Client: What surface does this nanobody cover on its target, the polyketide cyclase from Nocardioides?

Consultant: A patch made mostly of beta strands, with a few loop residues. All structures and binding outcomes here are computed, not measured.

Client: The target sequence is: MRTSYSFSASWVTPASMAEVASVVSDLERYPEWWPQVRAVAKIDDDTARVLCRAALPYTLDLVLHAVSREAPVLEVALSGDLDGWVRWTLSEADGGTRTEFEQEVAARGALAAASYVARPLLRWNHDRMMAGCRAGLERRLV

The starting nanobody is: QVQLVESGGGLVQVGGSLRLSCVVSGSVDRLVRVGWYRQAPGKRREMVADIYSFGRINYAGSVKGRFTISRDNAKKTSYLQMNNVKPEDTGVYYCRLVSYHNYWGQGTQVTVSS

Folding the sequences together gives this model.
């Protein structure tokens, strides 16, 4: 579907599973290490409003819902400018912890309209955001 | 303004069934995430079940297999079907809607008796 997106990424961070899980599960501190996450405001113990901006001049306004915080699988639901989910899967690997990231989302509103004409640009913008995630996670933990 | 009104609570015998409803009114496009929580006297409020717009459903371990959460987006209503109820199911049941804000209903009492 033109407004739906599937993303995946995998990398190894030279840190323990507990250390990686602690950082990834702490949504309120994301702006400290993940530059594209610009602001976080707590709504409840399992819910946060998040503003994200990568390379393109628009800001995503999202609500993140912690569905599961039980390592090795951490699940977050998304609503707002995107609807869907994110899953982090952690496992042991040579040299540290393998982090697998999966995301299935549908764009809403103006972003859905943009998906009909600018889909590759929006996918590129997401790649920029995830590069920031990977680099930020390594800086935080290494 | 958004309001959540629970109904369907009351007295039910052990092993019986009860259906709770939560009607959402006000400026709400759709039910993104709706949950049911309960609080027994002297205890903290705990999650019973929740349902997301994309179909994910979670249940507390203590109610899994006995309770079923559902929703009707056209009626802006969530339901909690409580089957095979137990004394530990006694408490005030609250409906929760999560969007850009966190909304709670005022609660409905469920009392399980033998």
């Amino acid at each position: 579907m033109r407004t739906s997106y599937s993303f995946s990424a995998s990398w190894v961070t030279p840190a323990s599973m507990a250390e990686v899980a602690s950082v990834v599960s702490d949504l309120e501190r994301y702006p400290e290490w993940w530059p594209q996450v610009r602001a976080v405001a707590k709504i409840d113990d399992d819910t946060a409003r998040v503003l994200c901006r990568a390379a393109l001049p628009y800001t995503l306004d999202l609500v993140l819902h912690a569905v599961s915080r039980e390592a090795p699988v951490l699940e977050v639901a998304l609503s707002g400018d995107l609807d869907g989910w994110v899953r982090w899967t952690l496992s042991e690997a040579d040299g540290g912890t393998r982090t697998e990231f999966e995301q299935e989302v549908a764009a809403r509103g103006a972003l859905a309209a943009a998906s009909y004409v600018a889909r590759p640009l929006l996918r590129w913008n997401h790649d920029r955001m995830m590069a920031g995630c990977r680099a930020g996670l390594e800086r935080r933990l290494v | 303004q958004v309001q959540l009104v629970e109904s369907g609570g009351g007295l039910v015998q052990v092993g019986g069934s009860l259906r709770l409803s939560c009607v959402v009114s006000g400026s709400v496009d759709r039910l993104v995430r709706v949950g049911w929580y309960r609080q027994a006297p002297g205890k903290r409020r705990e999650m019973v079940a929740d349902i997301y717009s994309f179909g994910r459903i979670n249940y507390a371990g203590s109610v899994k297999g006995r309770f079923t959460i559902s929703r009707d987006n056209a009626k802006k209503t969530s339901y909690l079907q409580m089957n095979n109820v137990k004394p530990e199911d006694t408490g005030v049941y609250y409906c929760r809607l999560v969007s850009y804000h966190n909304y709670w209903g005022q609660g409905t009492q469920v009392t399980v008796s033998s």

Numbering is sequential along each chain, without an antibody scheme. Each variant is compared with the parent, the best design so far. Would S53R, in the binder's CDR2, be expected to raise or lower binding?

Consultant: Lower it, most likely. Neither the starting design nor this variant has a reliable modelled position on the target, so contacts cannot explain the drop.

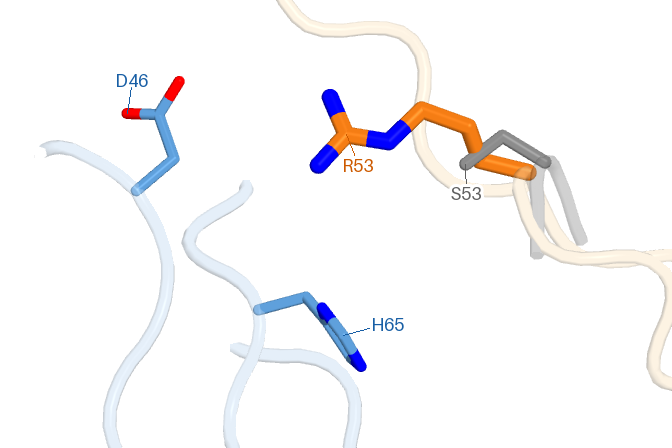
S53R near target D46 and H65, with the old binder laid onto the new pose, the old side chain gray, the new one orange and target residues blue. These views use one predicted model apiece and draw its polar contacts as dashes; the discussion ignores those that don't recur across predictions.

Client: Claim: Y100W with H101D, both in CDR3, makes a better binder than the parent. Agree or disagree?

Consultant: Disagree; it is predicted to bind worse. The pair enlarges an aromatic ring and adds a negative charge, but the docking remains uncertain and neither substitution can be singled out.

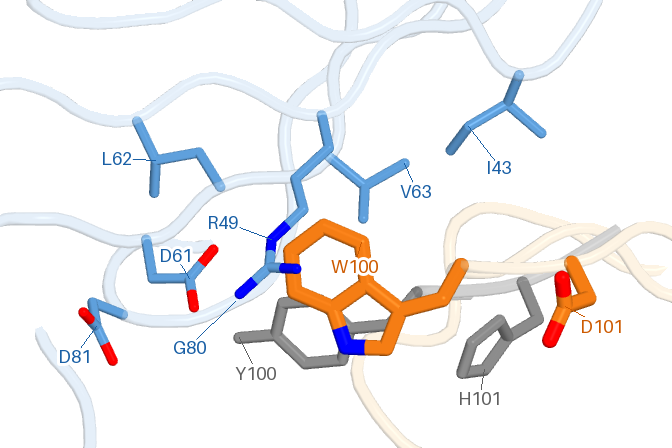
Y100W and H101D, with target residues including R49, D61 and V63.

Client: How does N58K, in CDR2, compare with the parent?

Consultant: It probably outperforms it by a wide margin. The binder now has a well-defined pose, in which K58 lies against target V67 and hydrogen-bonds to its backbone. Lysine's longer chain plausibly supplies both reach and a nonpolar surface for the valine. This variant becomes the parent.

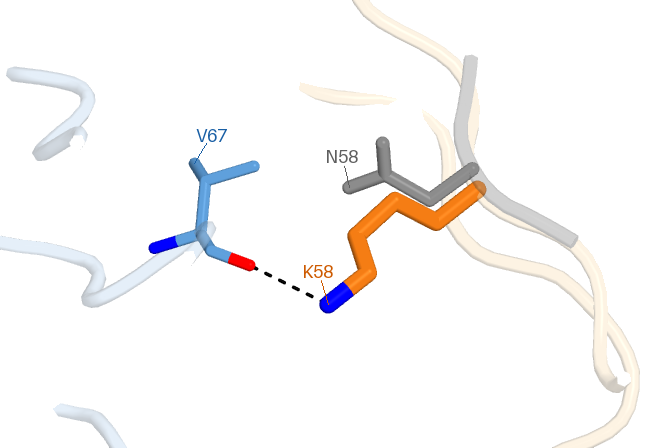
N58K with target V67.

Client: Does R56K, also in CDR2, tend to improve or spoil binding?

Consultant: It spoils it badly in the predictions. R56 touches target V67 and forms a salt bridge with E75, whereas with lysine the pose becomes uncertain. Both side chains are positive, which suggests that arginine's reach or broad, flat tip matters too.

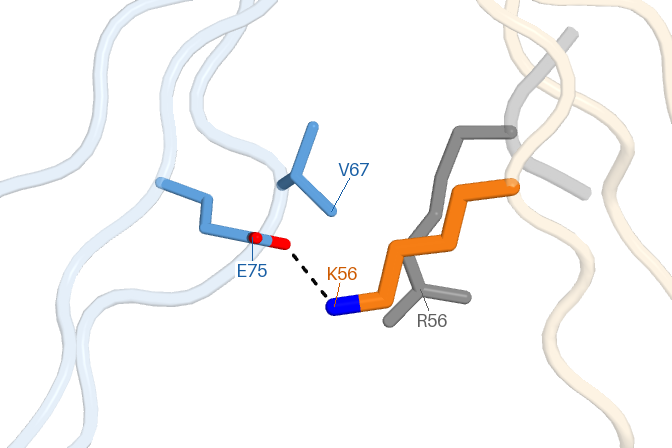
R56K with target V67 and E75.

Client: What does R30N, in CDR1, do to affinity?

Consultant: Predicted affinity decreases. R30 forms a salt bridge with target D83 and rests against R108, despite their like charges. N30 has only a hydrogen bond to D83. The lost ion pair and packing apparently outweigh any relief from repulsion.

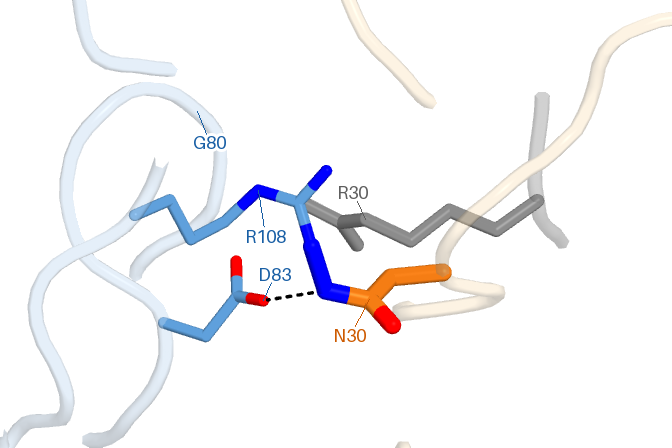
R30N with target G80, D83 and R108.

Client: Would Y100S be expected to raise or lower binding?

Consultant: Lower it sharply, most likely. Binder Y100 lies across target R49, D61 and V63 and hydrogen-bonds to the D61 backbone. With serine, no dependable pose remains. Serine keeps a hydroxyl but presumably lacks the length and ring surface to span those residues.

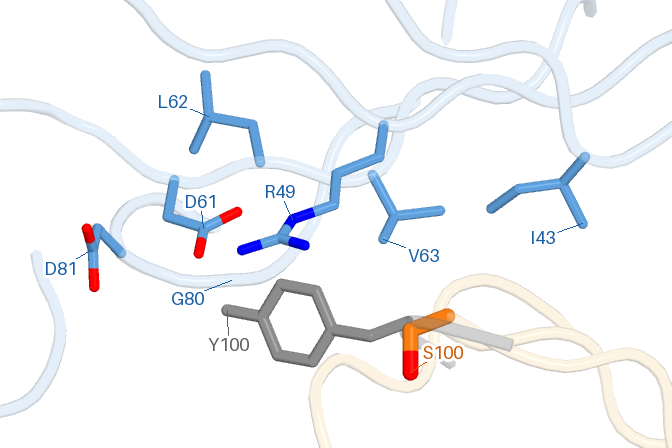
Y100S, with target residues including R49, D61 and V63.

Client: Claim: V32P in CDR1 with S53G in CDR2 beats the parent. Agree or disagree?

Consultant: Disagree; it is predicted to bind far worse. P32 touches target S79 as valine does, but G53 loses serine's hydrogen bond to the target's L78 backbone. Binder R33 and R96 also lose their salt bridges to target D46, so the disturbance extends beyond the substituted sites. The blame cannot be divided between the two.

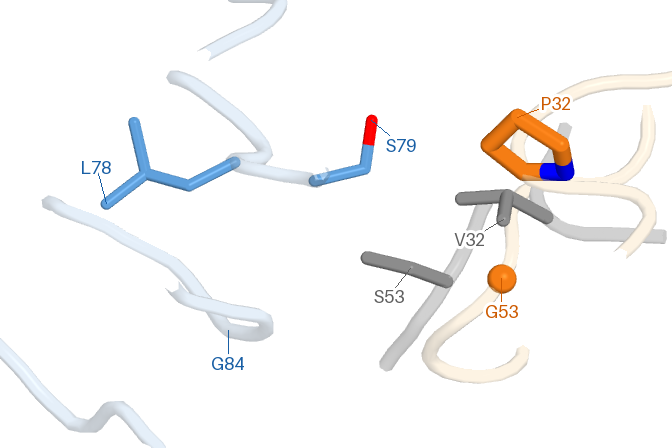
V32P and S53G with target L78, S79 and G84.

Client: How does R30S with R33F, both in CDR1, compare with the parent?

Consultant: It probably underperforms it. S30 gives up the salt bridge to target D83, making hydrogen bonds to S79 and R108 instead. F33 stays against target H65 but loses arginine's hydrogen bonds to H65 and T47 and its salt bridge to D46. Binder R96 loses D46 too. New contacts from binder L31, V32 and Y52 apparently fail to compensate.

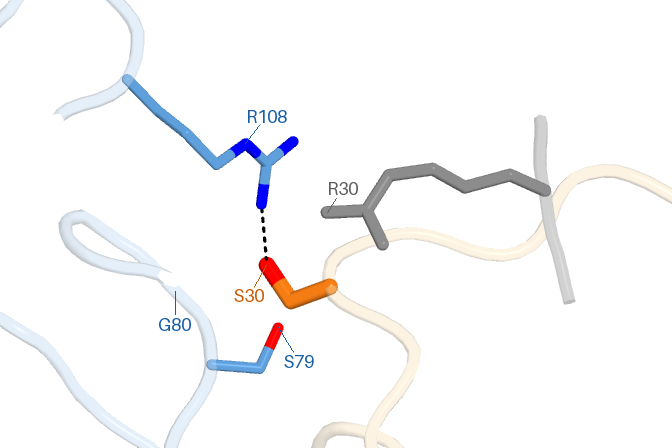
R30S with target S79, G80 and R108, the old binder laid onto the new pose.

Client: Does R30K, together with V98I in CDR3, tend to improve or spoil binding?

Consultant: It spoils it severely in the predictions. In the parent, R30 pairs with target D83 and V98 touches target H65; the variant has no trustworthy placement. Both substitutions look conservative, and this pair does not reveal which is responsible.

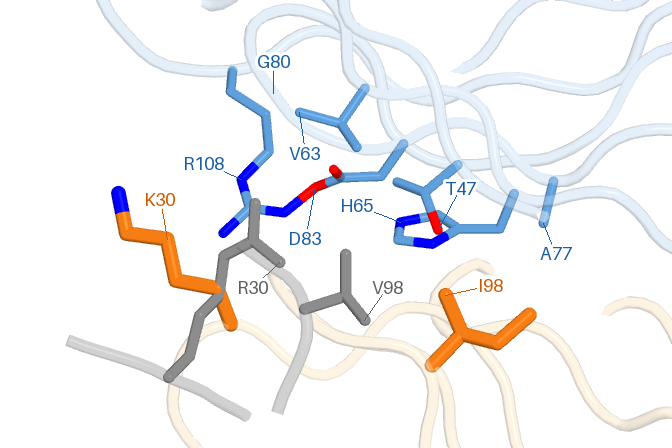
R30K and V98I, with target residues including H65, D83 and R108.

Client: What does V32P with R33F do to affinity?

Consultant: Predicted affinity increases, and the pose shifts. P32 touches target D83 as well as S79. F33 trades arginine's polar bonds for contact with target A77, while keeping H65. Binder R30 gains a hydrogen bond to the target's G80 backbone, and Y52 leaves target H65, gaining a hydrogen bond to E75 and contact with W85.

Proline restricts the loop and phenylalanine offers a flat nonpolar face, which together may suit the new seating. Each also appears in an earlier losing pair, so context evidently matters. Both carry forward into the new parent.

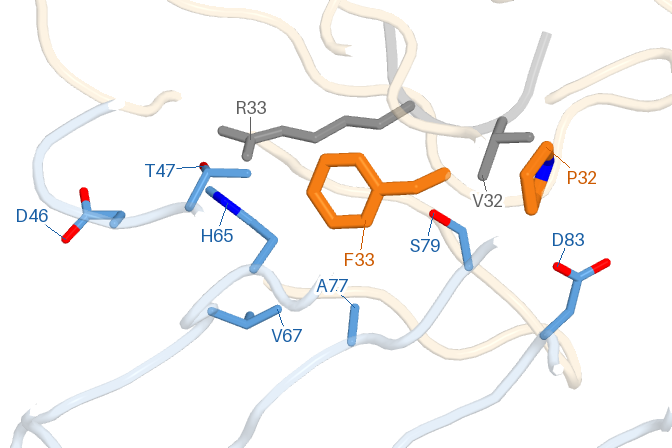
V32P and R33F, with target residues including H65, A77, S79 and D83.

Client: Would R30S with F33L be expected to raise or lower binding?

Consultant: Lower it greatly, most likely. The pair removes the arginine that engages target G80, D83 and R108, along with the ring against H65 and A77, and the docking becomes unreliable. Either loss could matter, though every variant lacking R30 so far falls below its parent.

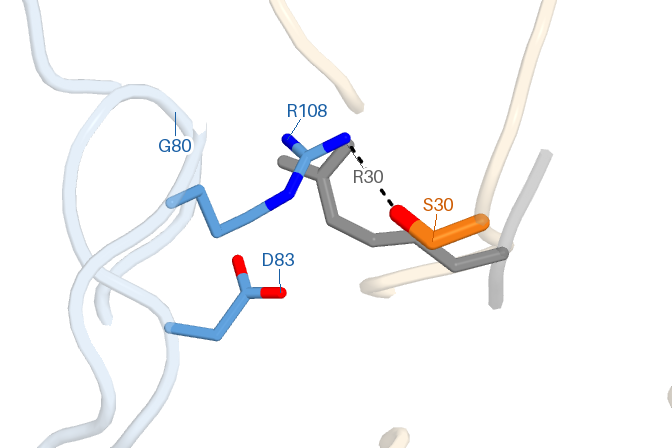
R30S with target G80, D83 and R108.

Client: Claim: S53G alone now makes a better binder. Agree or disagree?

Consultant: Agree, it is predicted to bind better, and it becomes the parent. S53 touches target D83 and G84 and hydrogen-bonds to the G84 backbone, while G53 only grazes G84 and W85. Those contacts don't explain the gain; glycine may let the loop settle more comfortably. This design differs from the poor V32P and S53G variant only by R33F, so phenylalanine is strongly favored in this background.

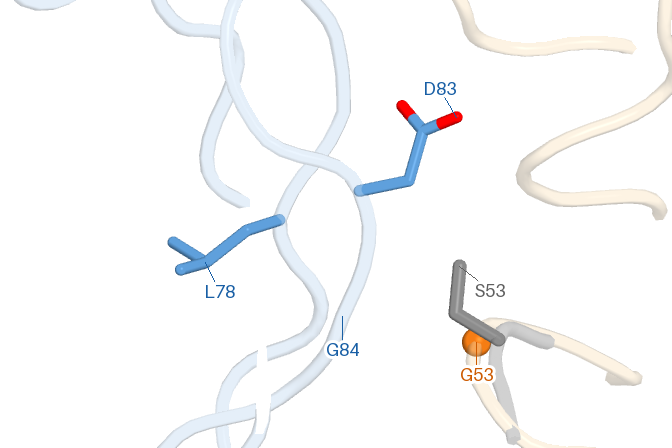
S53G with target L78, D83 and G84.

Client: How does Y52R in CDR2 with R96H in CDR3 compare with the parent?

Consultant: It probably underperforms it by a long way. Y52 covers target V67, A77 and W85 and hydrogen-bonds to E75. R96 now forms a salt bridge with target D44 and a hydrogen bond to T47. With both replaced, the pose is unresolved. Arginine may suit that largely nonpolar patch poorly, and histidine is shorter than arginine and usually neutral, but their effects cannot be separated.

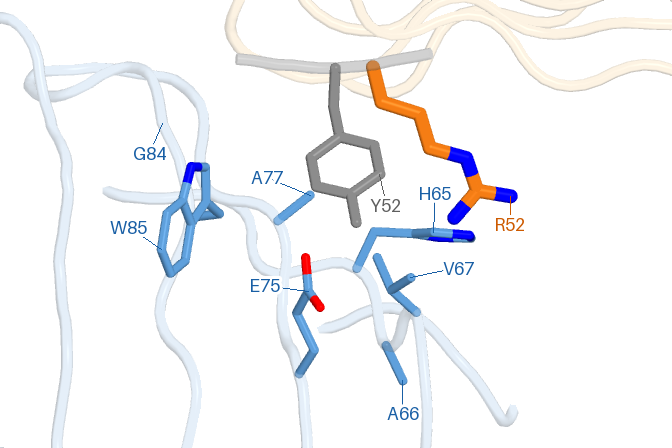
Y52R, with target residues including V67, E75, A77 and W85.

Client: Does G53N with R56D tend to improve or spoil binding?

Consultant: It spoils it heavily in the predictions, leaving no convincing pose. R56 pairs with target E75 and leans on W85, close to the like-charged R87. Aspartate would bring a negative charge toward E75, and asparagine adds bulk where glycine skims target G84 and W85. Either could contribute.

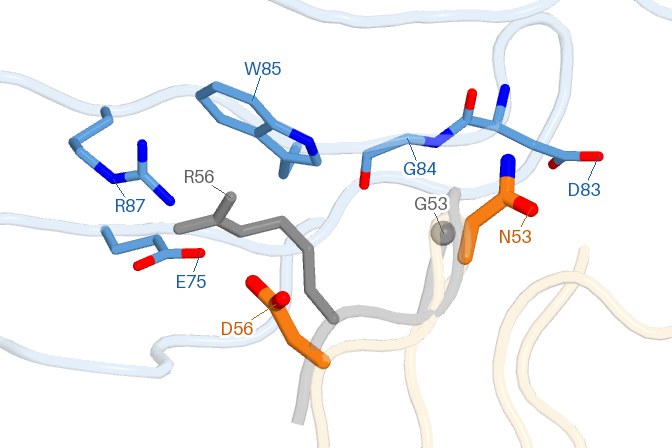
G53N and R56D, with target residues including E75, G84 and W85.

Client: What does V98I with S99Y, both in CDR3, do to affinity?

Consultant: Predicted affinity increases. I98 keeps valine's contact with target V63 and its backbone hydrogen bond to S79, and also reaches H65. Y99 loses serine's backbone hydrogen bond to target S79 but settles against G80. The larger side chains plausibly fill the interface better, though neither earns the credit alone. Both are kept in the new parent.

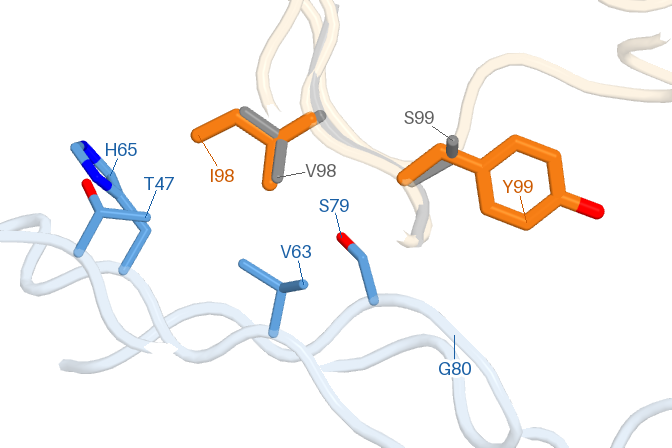
V98I and S99Y, with target residues including V63, H65, S79 and G80.

Client: Would R56T be expected to raise or lower binding?

Consultant: Lower it, most likely. Arginine's salt bridge to target E75 and its packing against W85 dwindle to faint contacts. Binder F54 and Y99 lose touch with target G84 and G80 respectively, although H101 gains a hydrogen bond to target R49. Threonine is probably too short, and since lysine also fails in an earlier parent, charge alone seems insufficient here.

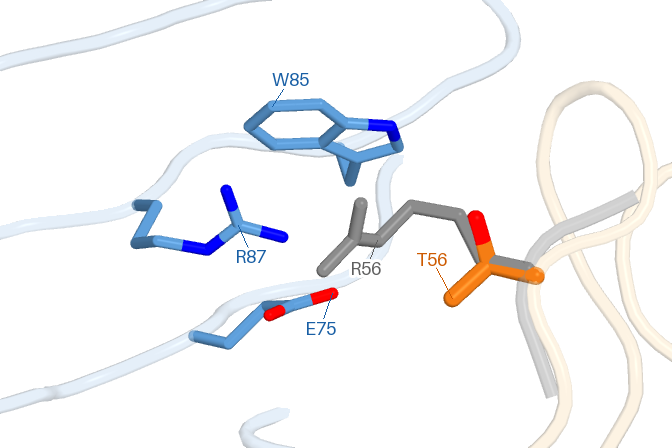
R56T with target E75, W85 and R87.

Client: Which design is best overall?

Consultant: The one carrying V32P, R33F, S53G, N58K, V98I and S99Y. It is predicted to bind far better than the start, with a confidently modelled interface.

Its sequence is: QVQLVESGGGLVQVGGSLRLSCVVSGSVDRLPFVGWYRQAPGKRREMVADIYGFGRIKYAGSVKGRFTISRDNAKKTSYLQMNNVKPEDTGVYYCRLIYYHNYWGQGTQVTVSS

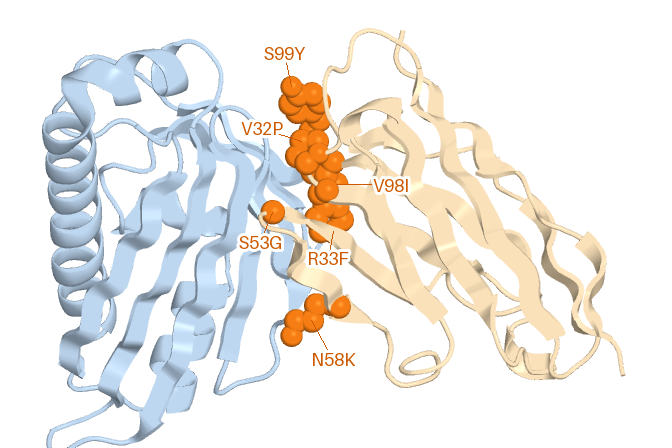
The whole final complex, with the target pale blue, the binder pale orange and side chains that differ from the start as orange spheres.

Client: What does this target want from a binder?

Consultant: The predictions favor long, positive side chains facing its acids: binder R30 at target D83, R56 at E75 and, with less direct evidence, R96 at D44. They also favor K58 beside target V67.

Between these, they favor aromatic and nonpolar cover. Binder F33 sits on target H65 and A77, Y52 on V67, A77 and W85, and I98 on V63 and H65, with its partner Y99 at G80. Binder Y100 spans target R49, D61, G80 and D81, hydrogen-bonding as well. Binder F54 covers target S4, G84 and E104 to A106, though no variant tests it. Proline at binder position 32 and glycine at 53 are favored when F33 is present.

The predictions argue against shortening binder R30, R56 or Y100, assuming lysine can stand in for arginine, or judging a substitution apart from its neighbors.